# Shaping an antibody against a helix of YhbY

An aspartate, exposed on a helix and paired with an antibody arginine, formed the starting design's salt bridge to its target. That target was YhbY, an RNA-binding protein involved in ribosome assembly in Pseudomonadota.

Target sequence: MSTLLTSAQTRFLRGQAHDLKAMLQVGGKGVTDALVAEIDLALEHHELIKVKVAAEDREARDAMISDLADRTGAALVQRIGHTAVLYRQSKDKRQIVLPRN

Starting antibody Fv: VH: EVQLVQSGAEVKKPGESLKISCKGSGYTFTSYLIGWVRQMPGKGLEWMGIIFLRNSFIRYSPSFQGQVTISADKSITTAYLQWSSLKASDTAMYYCARLPHPFTDMYWGQGTLVTVSS VL: DIVMTQTPLSSPVTLGQPASISCRSSQSLNENSIFSYLSWLQQRPGQPPRLLIYDISKRASGVPDRFSGSGAGTDFTLKISRVEAEDVGVYYCMQADFLTITFGGGTKVEIK

Predicted structure:
Amino acid sequence: MSTLLTSAQTRFLRGQAHDLKAMLQVGGKGVTDALVAEIDLALEHHELIKVKVAAEDREARDAMISDLADRTGAALVQRIGHTAVLYRQSKDKRQIVLPRN
Amino acid sequence: EVQLVQSGAEVKKPGESLKISCKGSGYTFTSYLIGWVRQMPGKGLEWMGIIFLRNSFIRYSPSFQGQVTISADKSITTAYLQWSSLKASDTAMYYCARLPHPFTDMYWGQGTLVTVSS
Amino acid sequence: DIVMTQTPLSSPVTLGQPASISCRSSQSLNENSIFSYLSWLQQRPGQPPRLLIYDISKRASGVPDRFSGSGAGTDFTLKISRVEAEDVGVYYCMQADFLTITFGGGTKVEIK
């Protein structure tokens, strides 16, 4: 189930993500179970991450990003070219405090 | 506190089956990797494989592919390592470890000594 | 496959003197990926391993400051500035790369 964010929360997270470096580049093979496991682990630790997605074209890239967000239960906070910003609250180590609005 | 508690020591004969366990507590079991590590008597550490329960992903070290089965039961927060037919060369200490992500918070079980002798 | 080579295999050390352990990887660590990392483990006699150093140089919780890690690329070092009796044991480097884990062969630290 995807994480739901208000507009204020999304804007806040975009600010937090501004200086993040992409931590993984995803190839054209689609969203594999191994990739989902790696992203899930990264979200649990960092809550907010950047990933680069390489694909044949924009439509394939956008579909992969959406699929990755859905399968990890993350919110898609922002898409900047080939880079997606994903957020999911950690169950064990909450780090980011979201605004209420 | 995160704890990994393994099943007790086993003494077996060649050809017998065995399933040892690693029960996790104090954390969200499905959000982390559990890895299995072998340490033969007087030898170093060898990773055997990992399991991620959220999507049932399992990866074996090539040396252990087809030699053991890694599994888990989410409802009792327990991971398993299993042999269908033990060999004397399986005599070793077996550890489970939680690999939450690569940075910190690595936790180890106490180990399960498996002795296989005729 | 990544191969981790540790030297020395055995390091007998006089109490209070330094010890240095080297780990060389067959593949360079990708320092810009959280899925590629280098850690050091300590295993005291009769005990399970424990995390000593993570992310090349950061001490795990409860680890004394006499332990330090350093390195880049393929070459990594663990140093103990002044060896104490409780430091006896086997030390392992561990490299992870996208859910693949490799241990070094181990270095036994002992008091002479």
């Amino acid at each position: 189930m995807s994480t739901l964010l208000t507009s204020a929360q999304t804007r806040f997270l975009r600010g937090q993500a501004h200086d993040l470096k992409a931590m993984l580049q995803v190839g054209g093979k689609g969203v594999t179970d191994a990739l989902v496991a790696e992203i899930d682990l990264a979200l649990e630790h960092h809550e907010l991450i950047k990933v680069k997605v390489a694909a044949e074209d924009r439509e394939a890239r956008d579909a992969m990003i959406s699929d990755l967000a859905d399968r990890t239960g993350a919110a898609l906070v922002q898409r900047i070219g080939h880079t997606a910003v994903l957020y999911r609250q950690s169950k064990d180590k909450r780090q980011i405090v979201l605004p209420r609005n | 506190e995160v704890q990994l508690v393994q099943s007790g020591a086993e003494v077996k004969k060649p050809g017998e089956s065995l399933k040892i366990s690693c029960k996790g507590s104090g954390y969200t079991f499905t959000s982390y990797l559990i890895g299995w590590v072998r340490q033969m008597p007087g030898k170093g550490l060898e990773w055997m494989g990992i399991i991620f329960l959220r999507n049932s992903f399992i990866r074996y070290s090539p040396s252990f592919q087809g030699q053991v089965t890694i599994s888990a039961d989410k409802s009792i927060t327990t991971a398993y390592l299993q042999w269908s037919s033990l060999k004397a060369s399986d005599t070793a200490m077996y550890y489970c470890a939680r690999l939450p992500h690569p940075f910190t918070d690595m936790y180890w079980g106490q180990g399960t000594l498996v002795t296989v002798s005729s | 496959d990544i191969v981790m080579t540790q030297t020395p295999l055995s390091s007998p050390v006089t109490l209070g003197q330094p010890a240095s352990i080297s780990c060389r990887s067959s593949q360079s660590l990708n320092e810009n990926s959280i899925f590629s990392y280098l850690s050091w483990l300590q295993q005291r006699p009769g005990q399970p391993p424990r995390l000593l150093i993570y992310d090349i140089s950061k001490r795990a919780s409860g680890v004394p400051d006499r332990f330090s890690g350093s390195g880049a690329g393929t070459d990594f070092t663990l140093k103990i500035s002044r060896v104490e009796a409780e430091d006896v044991g086997v030390y392992y480097c561990m490299q992870a790369d996208f859910l693949t884990i490799t241990f070094g062969g181990g270095t036994k630290v002992e008091i002479k």

Every structure and every effect on binding here was a computer prediction, not a measurement. We'll mark heavy-chain residues HC and light-chain residues LC, numbered sequentially along each chain; unmarked residues belong to the target. Each trial began from the best design so far, the parent sequence.

## HC phenylalanine 52 to tyrosine

Adding a hydroxyl to HC Phe52, in CDR-H2, improved predicted binding. The phenylalanine had rested against Ala37 and Asp40, our helical aspartate. Tyrosine kept both contacts, reached Leu41 and hydrogen-bonded to Asp40, while HC Ser31 gained bonds to Glu44 and His45. A ring with a polar tip probably suited this partly greasy, partly acidic surface. The change was carried forward.

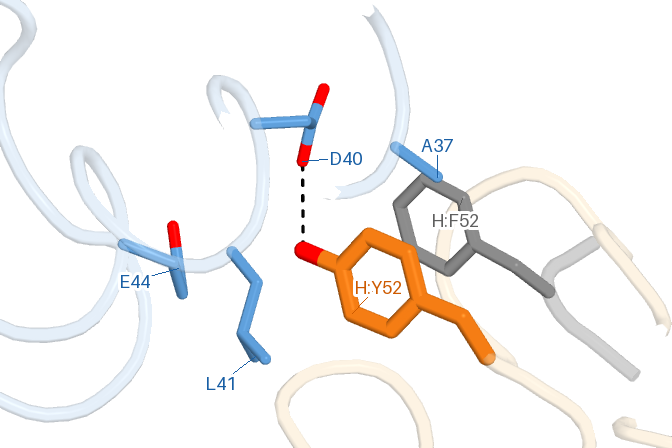
HC phenylalanine 52 to tyrosine, with the old side chain gray, the new one orange, and target Ala37, Asp40, Leu41 and Glu44 blue. Here and below, any dashes link polar atoms that lie close in one sampled model; the text counts only contacts that most of the models share.

## HC threonine 30 to glutamate and HC phenylalanine 57 to histidine

With HC Glu30 and HC His57, predicted binding was sharply reduced. The threonine had only grazed Lys91, whereas the phenylalanine had covered Asp33, Ala34 and Ala37. Losing that cover may have mattered, but the variant could not be placed reliably on the target, and it was dropped.

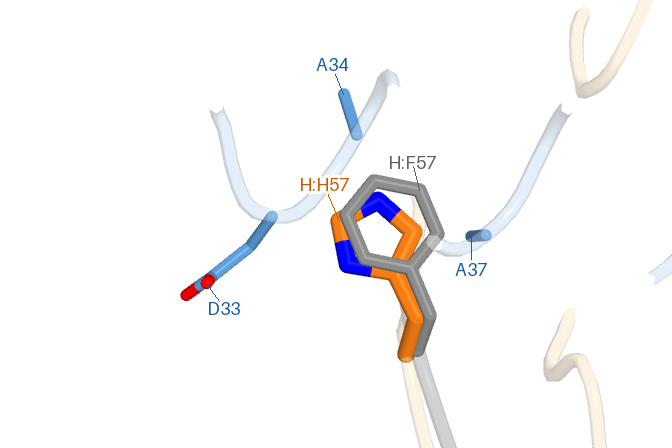
HC phenylalanine 57 to histidine, beside Asp33, Ala34 and Ala37.

## HC threonine 28 to isoleucine and HC asparagine 55 to leucine

Introducing HC Ile28 and HC Leu55 improved predicted binding. In CDR-H1, isoleucine gave up threonine's hydrogen bond to Asp92 but lay against both Lys91 and Asp92. In CDR-H2, where asparagine had brushed Ala37, leucine settled onto Val36, Ala37 and Asp40. Broader nonpolar contact plausibly helped, though neither change was tested alone. Both entered the parent sequence.

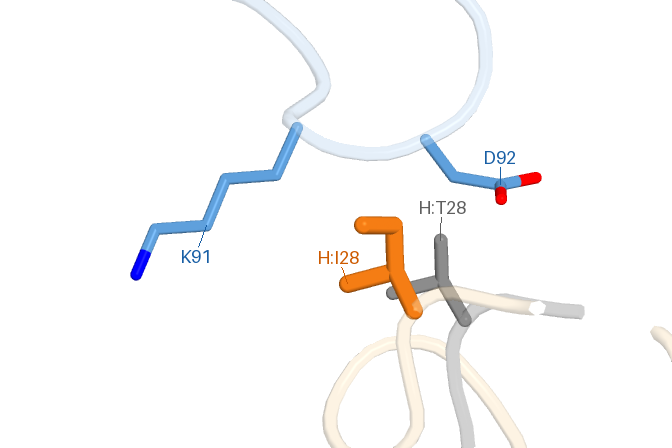
HC threonine 28 to isoleucine, beside Lys91 and Asp92.

## HC phenylalanine 103 to tyrosine

Tyrosine at HC 103 left predicted binding essentially unchanged. Neither ring made lasting contact with the target from this CDR-H3 position, so the hydroxyl had no evident partner there. The parent sequence stood.

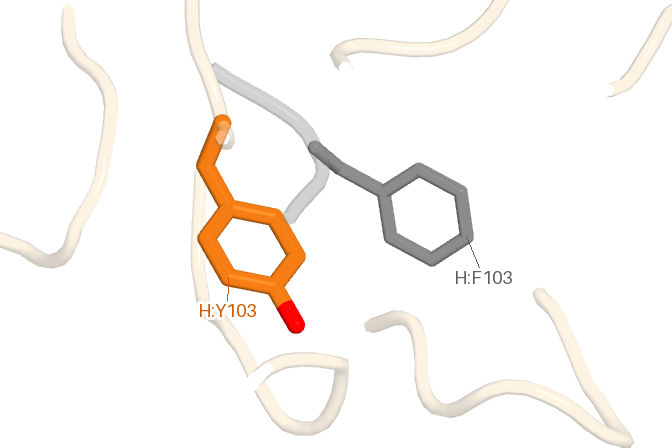
HC phenylalanine 103 to tyrosine, with no target residue near enough to draw.

## HC phenylalanine 103 to tyrosine and LC leucine 99 to phenylalanine

Pairing HC Tyr103 with LC Phe99 kept predicted binding about level. Neither original residue had held a steady contact. The tyrosine now skimmed His46, and the phenylalanine, in CDR-L3, just reached Ala34 and Glu38. Such glancing touches apparently added little, and the pair was set aside.

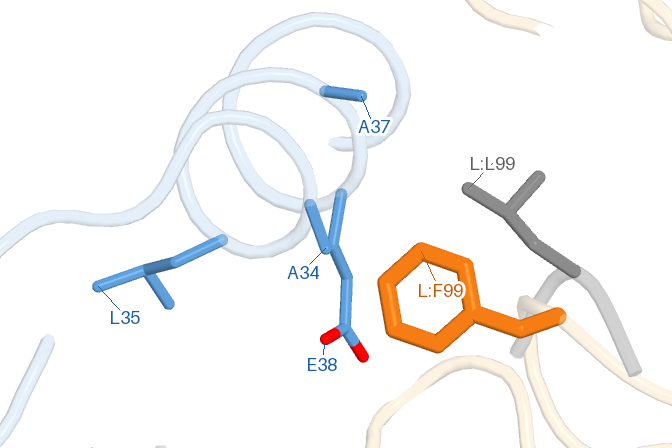
LC leucine 99 to phenylalanine, near Ala34, Leu35, Ala37 and Glu38.

## HC leucine 33 to asparagine and HC arginine 54 to glutamine

Placing amides at HC 33 and HC 54 greatly reduced predicted binding. Asparagine nearly lost the leucine's contact with Leu41. Glutamine hydrogen-bonded to Lys91 but surrendered the arginine's salt bridge to Asp40 and its bond to the Thr72 backbone. Removing a positive charge near Arg88 and Lys91 seemingly could not repay those losses.

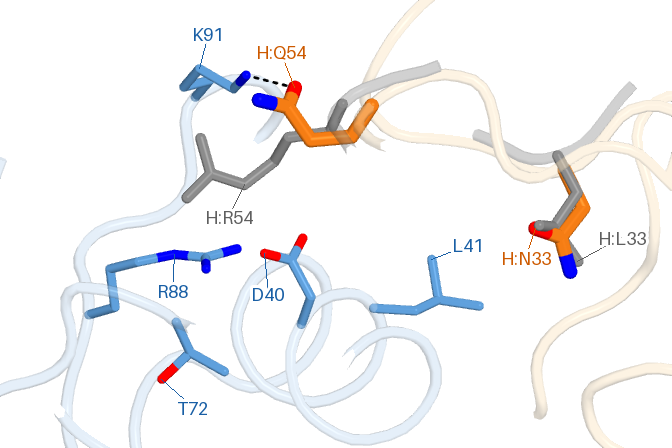
HC leucine 33 to asparagine and HC arginine 54 to glutamine, with Asp40, Leu41, Thr72, Arg88 and Lys91.

## LC isoleucine 34 to proline and LC leucine 99 to phenylalanine

LC Pro34 and LC Phe99 made no appreciable difference to predicted binding. Proline preserved the isoleucine's contact with Met23, and phenylalanine pressed against Ala37, Glu38 and Leu41, which leucine had not steadily done. Neighbouring LC rings traded some contacts for others. Notice that new contacts alone did not earn a place in the parent sequence.

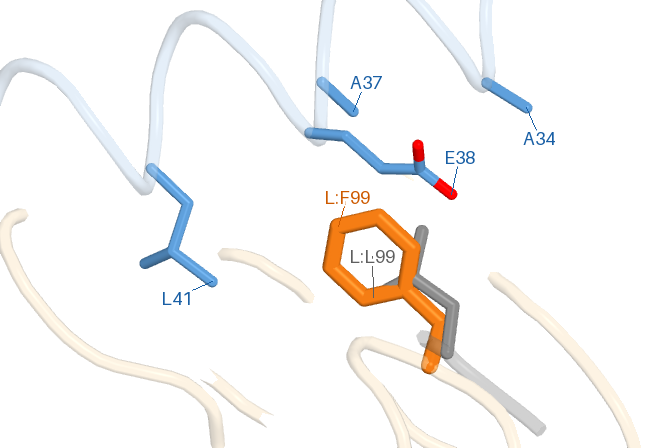
LC leucine 99 to phenylalanine, with Ala34, Ala37, Glu38 and Leu41.

## LC phenylalanine 98 to tyrosine

A hydroxyl on LC Phe98 reduced predicted binding. The phenylalanine had leaned on Ala37 and Glu38; the tyrosine met Val26 instead. Perhaps the original niche could not accommodate a polar tip.

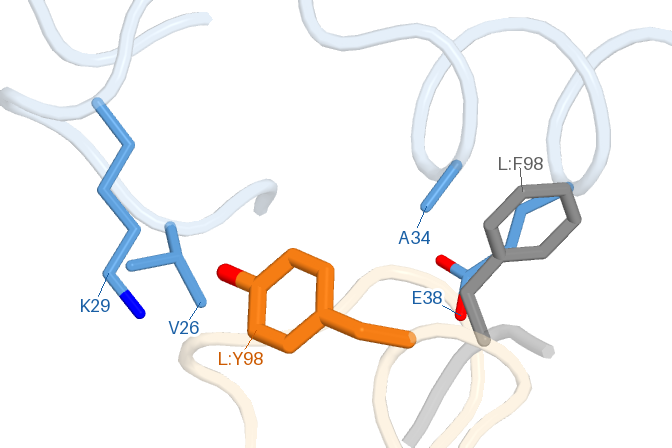
LC phenylalanine 98 to tyrosine, with the old binder laid onto the new pose near Val26, Lys29, Ala34 and Glu38.

## HC tyrosine 52 to phenylalanine and LC phenylalanine 35 to leucine

Restoring HC Phe52 alongside LC Leu35 reduced predicted binding steeply. The HC ring stayed on the helix but lost its hydrogen bond to Asp40. In CDR-L1, leucine retained Leu24 and Glu38 but let go of Ala42. The first trial suggested that the missing hydroxyl contributed; the leucine's share remained uncertain.

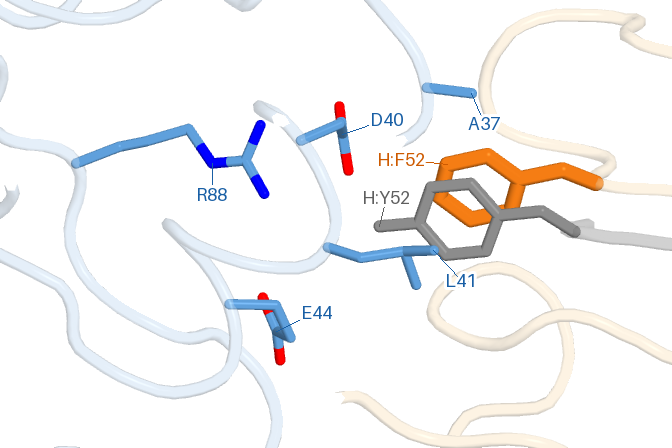
HC tyrosine 52 to phenylalanine, near Ala37, Asp40, Leu41 and Glu44.

## HC arginine 54 to asparagine and HC histidine 101 to serine

With the shorter HC Asn54 and HC Ser101, predicted binding was reduced. Asparagine hydrogen-bonded to Asp40 and Lys91 but could not form the salt bridge. Serine lost the histidine's hold on Leu41 and His45. Either loss could have been responsible.

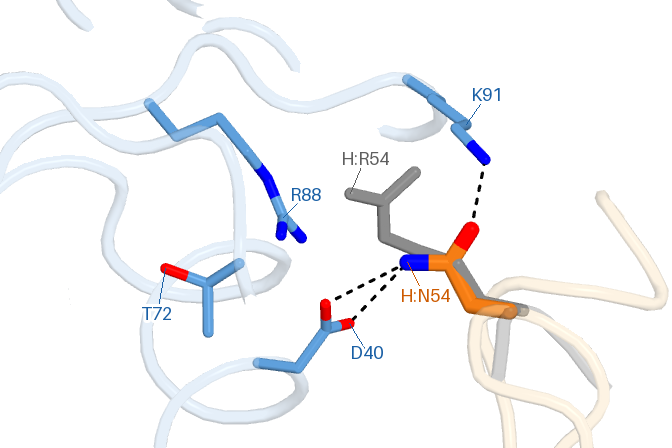
HC arginine 54 to asparagine, among Asp40, Thr72, Arg88 and Lys91.

## HC tyrosine 52 to isoleucine

Isoleucine at HC 52 brought a large reduction in predicted binding. It touched only Ala37, abandoning the tyrosine's contacts with Asp40 and Leu41, hydrogen bond included. Being hydrophobic was apparently insufficient without the ring's reach.

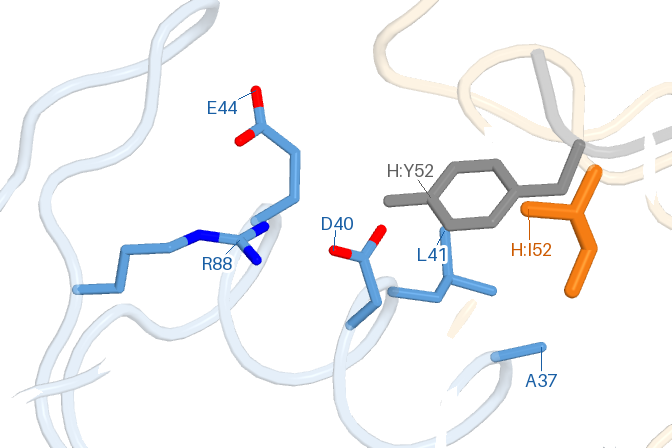
HC tyrosine 52 to isoleucine, near Ala37, Asp40 and Leu41.

## HC tyrosine 52 to isoleucine and LC leucine 99 to valine

Combining HC Ile52 with LC Val99 also left predicted binding far lower. Isoleucine scarcely reached Ala37, and valine, like the leucine before it, found no stable partner. The missing tyrosine was the likely cause.

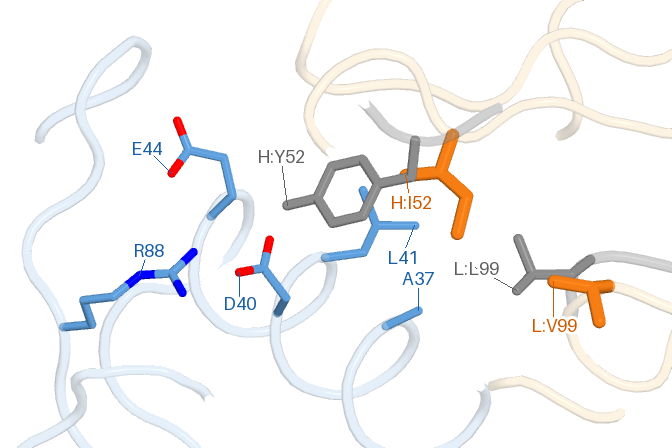
HC tyrosine 52 to isoleucine and LC leucine 99 to valine, with Ala37, Asp40 and Leu41.

## HC tyrosine 32 to asparagine and HC leucine 33 to tryptophan

When CDR-H1 took HC Asn32 and HC Trp33, predicted binding was strongly reduced. The tyrosine had lain against His45 and hydrogen-bonded to Asp92; asparagine merely brushed Leu41 and His45. Tryptophan kept the leucine's Leu41 contact and added Glu38, but HC Ser31 lost its bond to Glu44. The lost tyrosine, the added bulk or both may have unsettled the loop.

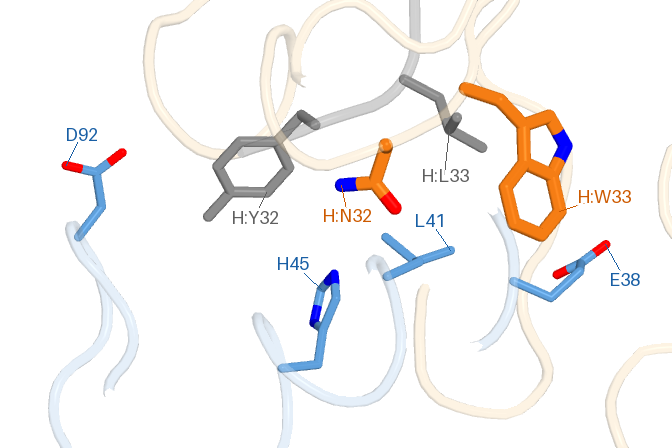
HC tyrosine 32 to asparagine and HC leucine 33 to tryptophan, with Glu38, Leu41, His45 and Asp92.

## HC tyrosine 52 to aspartate and HC histidine 101 to phenylalanine

HC Asp52 together with HC Phe101 severely reduced predicted binding. The original residues had engaged Asp40, Leu41 and His45, but no trustworthy arrangement emerged for the variant. Repulsion between the new aspartate and Asp40 was therefore only a guess.

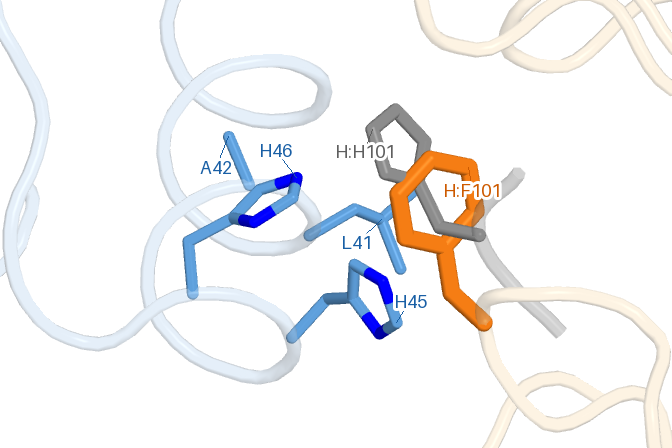
HC histidine 101 to phenylalanine, near Leu41, Ala42, His45 and His46.

## HC serine 31 to tyrosine

Enlarging HC Ser31 to tyrosine reduced predicted binding. Serine had hydrogen-bonded to Glu44 and made a backbone hydrogen bond with His45. Tyrosine rested on Glu44 and Lys91 with neither bond, suggesting that a small polar residue fitted better.

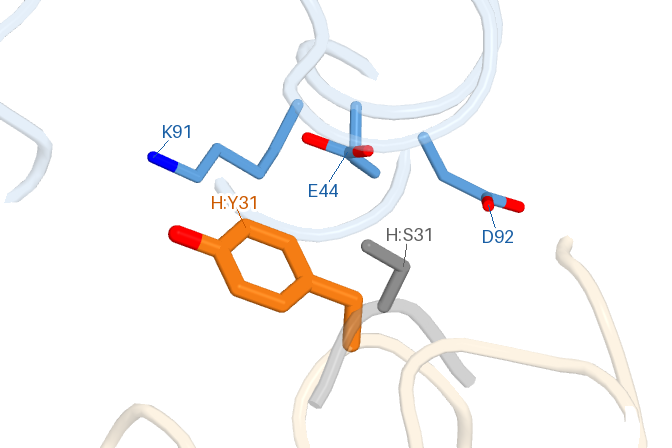
HC serine 31 to tyrosine, beside Glu44, Lys91 and Asp92.

## HC leucine 53 to proline and HC phenylalanine 103 to tyrosine

With HC Pro53 and HC Tyr103, predicted binding improved, and both joined the parent sequence. Neither position steadily touched the target before or after, so contacts did not explain the gain. Because the tyrosine alone had been neutral, the proline or the combination was implicated, perhaps through a stiffer CDR-H2.

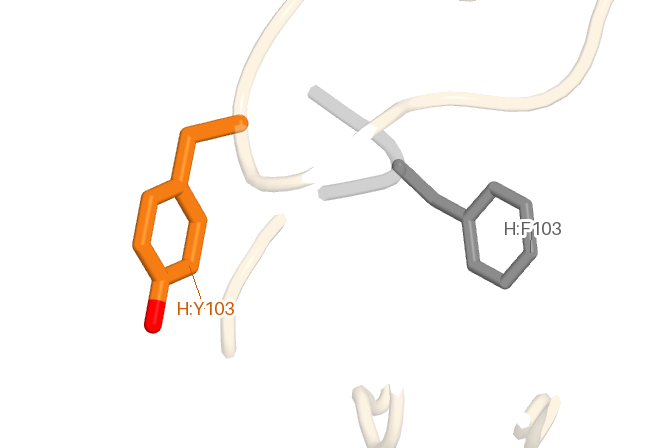
HC phenylalanine 103 to tyrosine, with the old binder laid onto the new pose and no target residue near enough to draw.

## HC histidine 101 to leucine

Leucine at HC 101 left predicted binding about the same and was not adopted. It preserved the histidine's packing against Leu41 and His45 without the hydrogen bond to His45, hinting that filling this space mattered more than the bond.

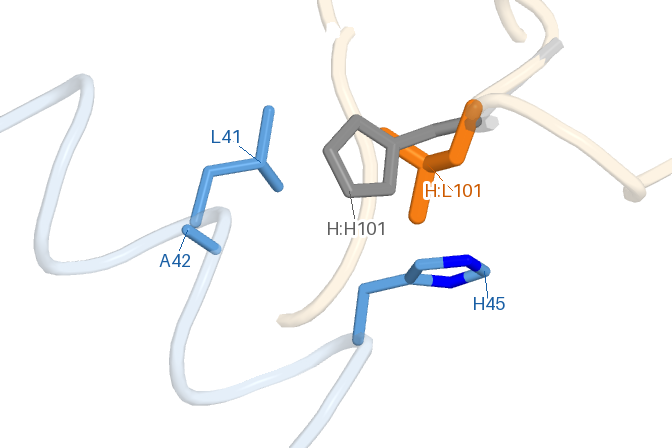
HC histidine 101 to leucine, beside Leu41, Ala42 and His45.

## The resulting design and what the target favored

The best design carried HC Ile28, HC Tyr52, HC Pro53, HC Leu55 and HC Tyr103, with the LC unaltered. Its interface was confidently modelled, and predicted binding was greatly improved over the start.

Final sequence: VH: EVQLVQSGAEVKKPGESLKISCKGSGYIFTSYLIGWVRQMPGKGLEWMGIIYPRLSFIRYSPSFQGQVTISADKSITTAYLQWSSLKASDTAMYYCARLPHPYTDMYWGQGTLVTVSS VL: DIVMTQTPLSSPVTLGQPASISCRSSQSLNENSIFSYLSWLQQRPGQPPRLLIYDISKRASGVPDRFSGSGAGTDFTLKISRVEAEDVGVYYCMQADFLTITFGGGTKVEIK

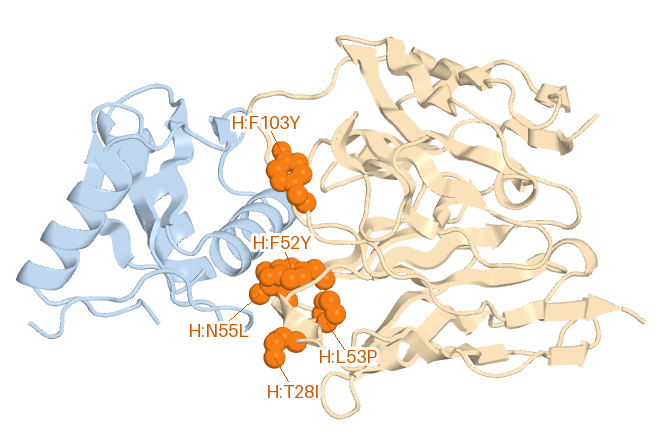
The whole final complex, with the target pale blue, the binder pale orange and side chains that differ from the start as orange spheres.

So what did this target ask of a binder? Around Asp40 and Leu41, the predictions favored a hydrogen-bonding aromatic ring at HC 52. Paired changes also supported, less directly, arginine at HC 54 and leucine at HC 33. Along the rest of the helix, the preferred design laid nonpolar side chains from HC 55, HC 57, LC 35 and LC 98. Toward Glu44, His45 and the Asp92 loop, it used isoleucine at HC 28, a small hydrogen-bond donor at HC 31, tyrosine at HC 32, and enough bulk at HC 101 to reach the helix.

The predictions argued against losing the ring at HC 52, putting a large ring at HC 31, or adding a hydroxyl at LC 98, and they gave no reward for extra bulk at LC 99. Overall, they favored a close nonpolar cover over the helix, with polar groups placed where the target's acidic side chains could meet them.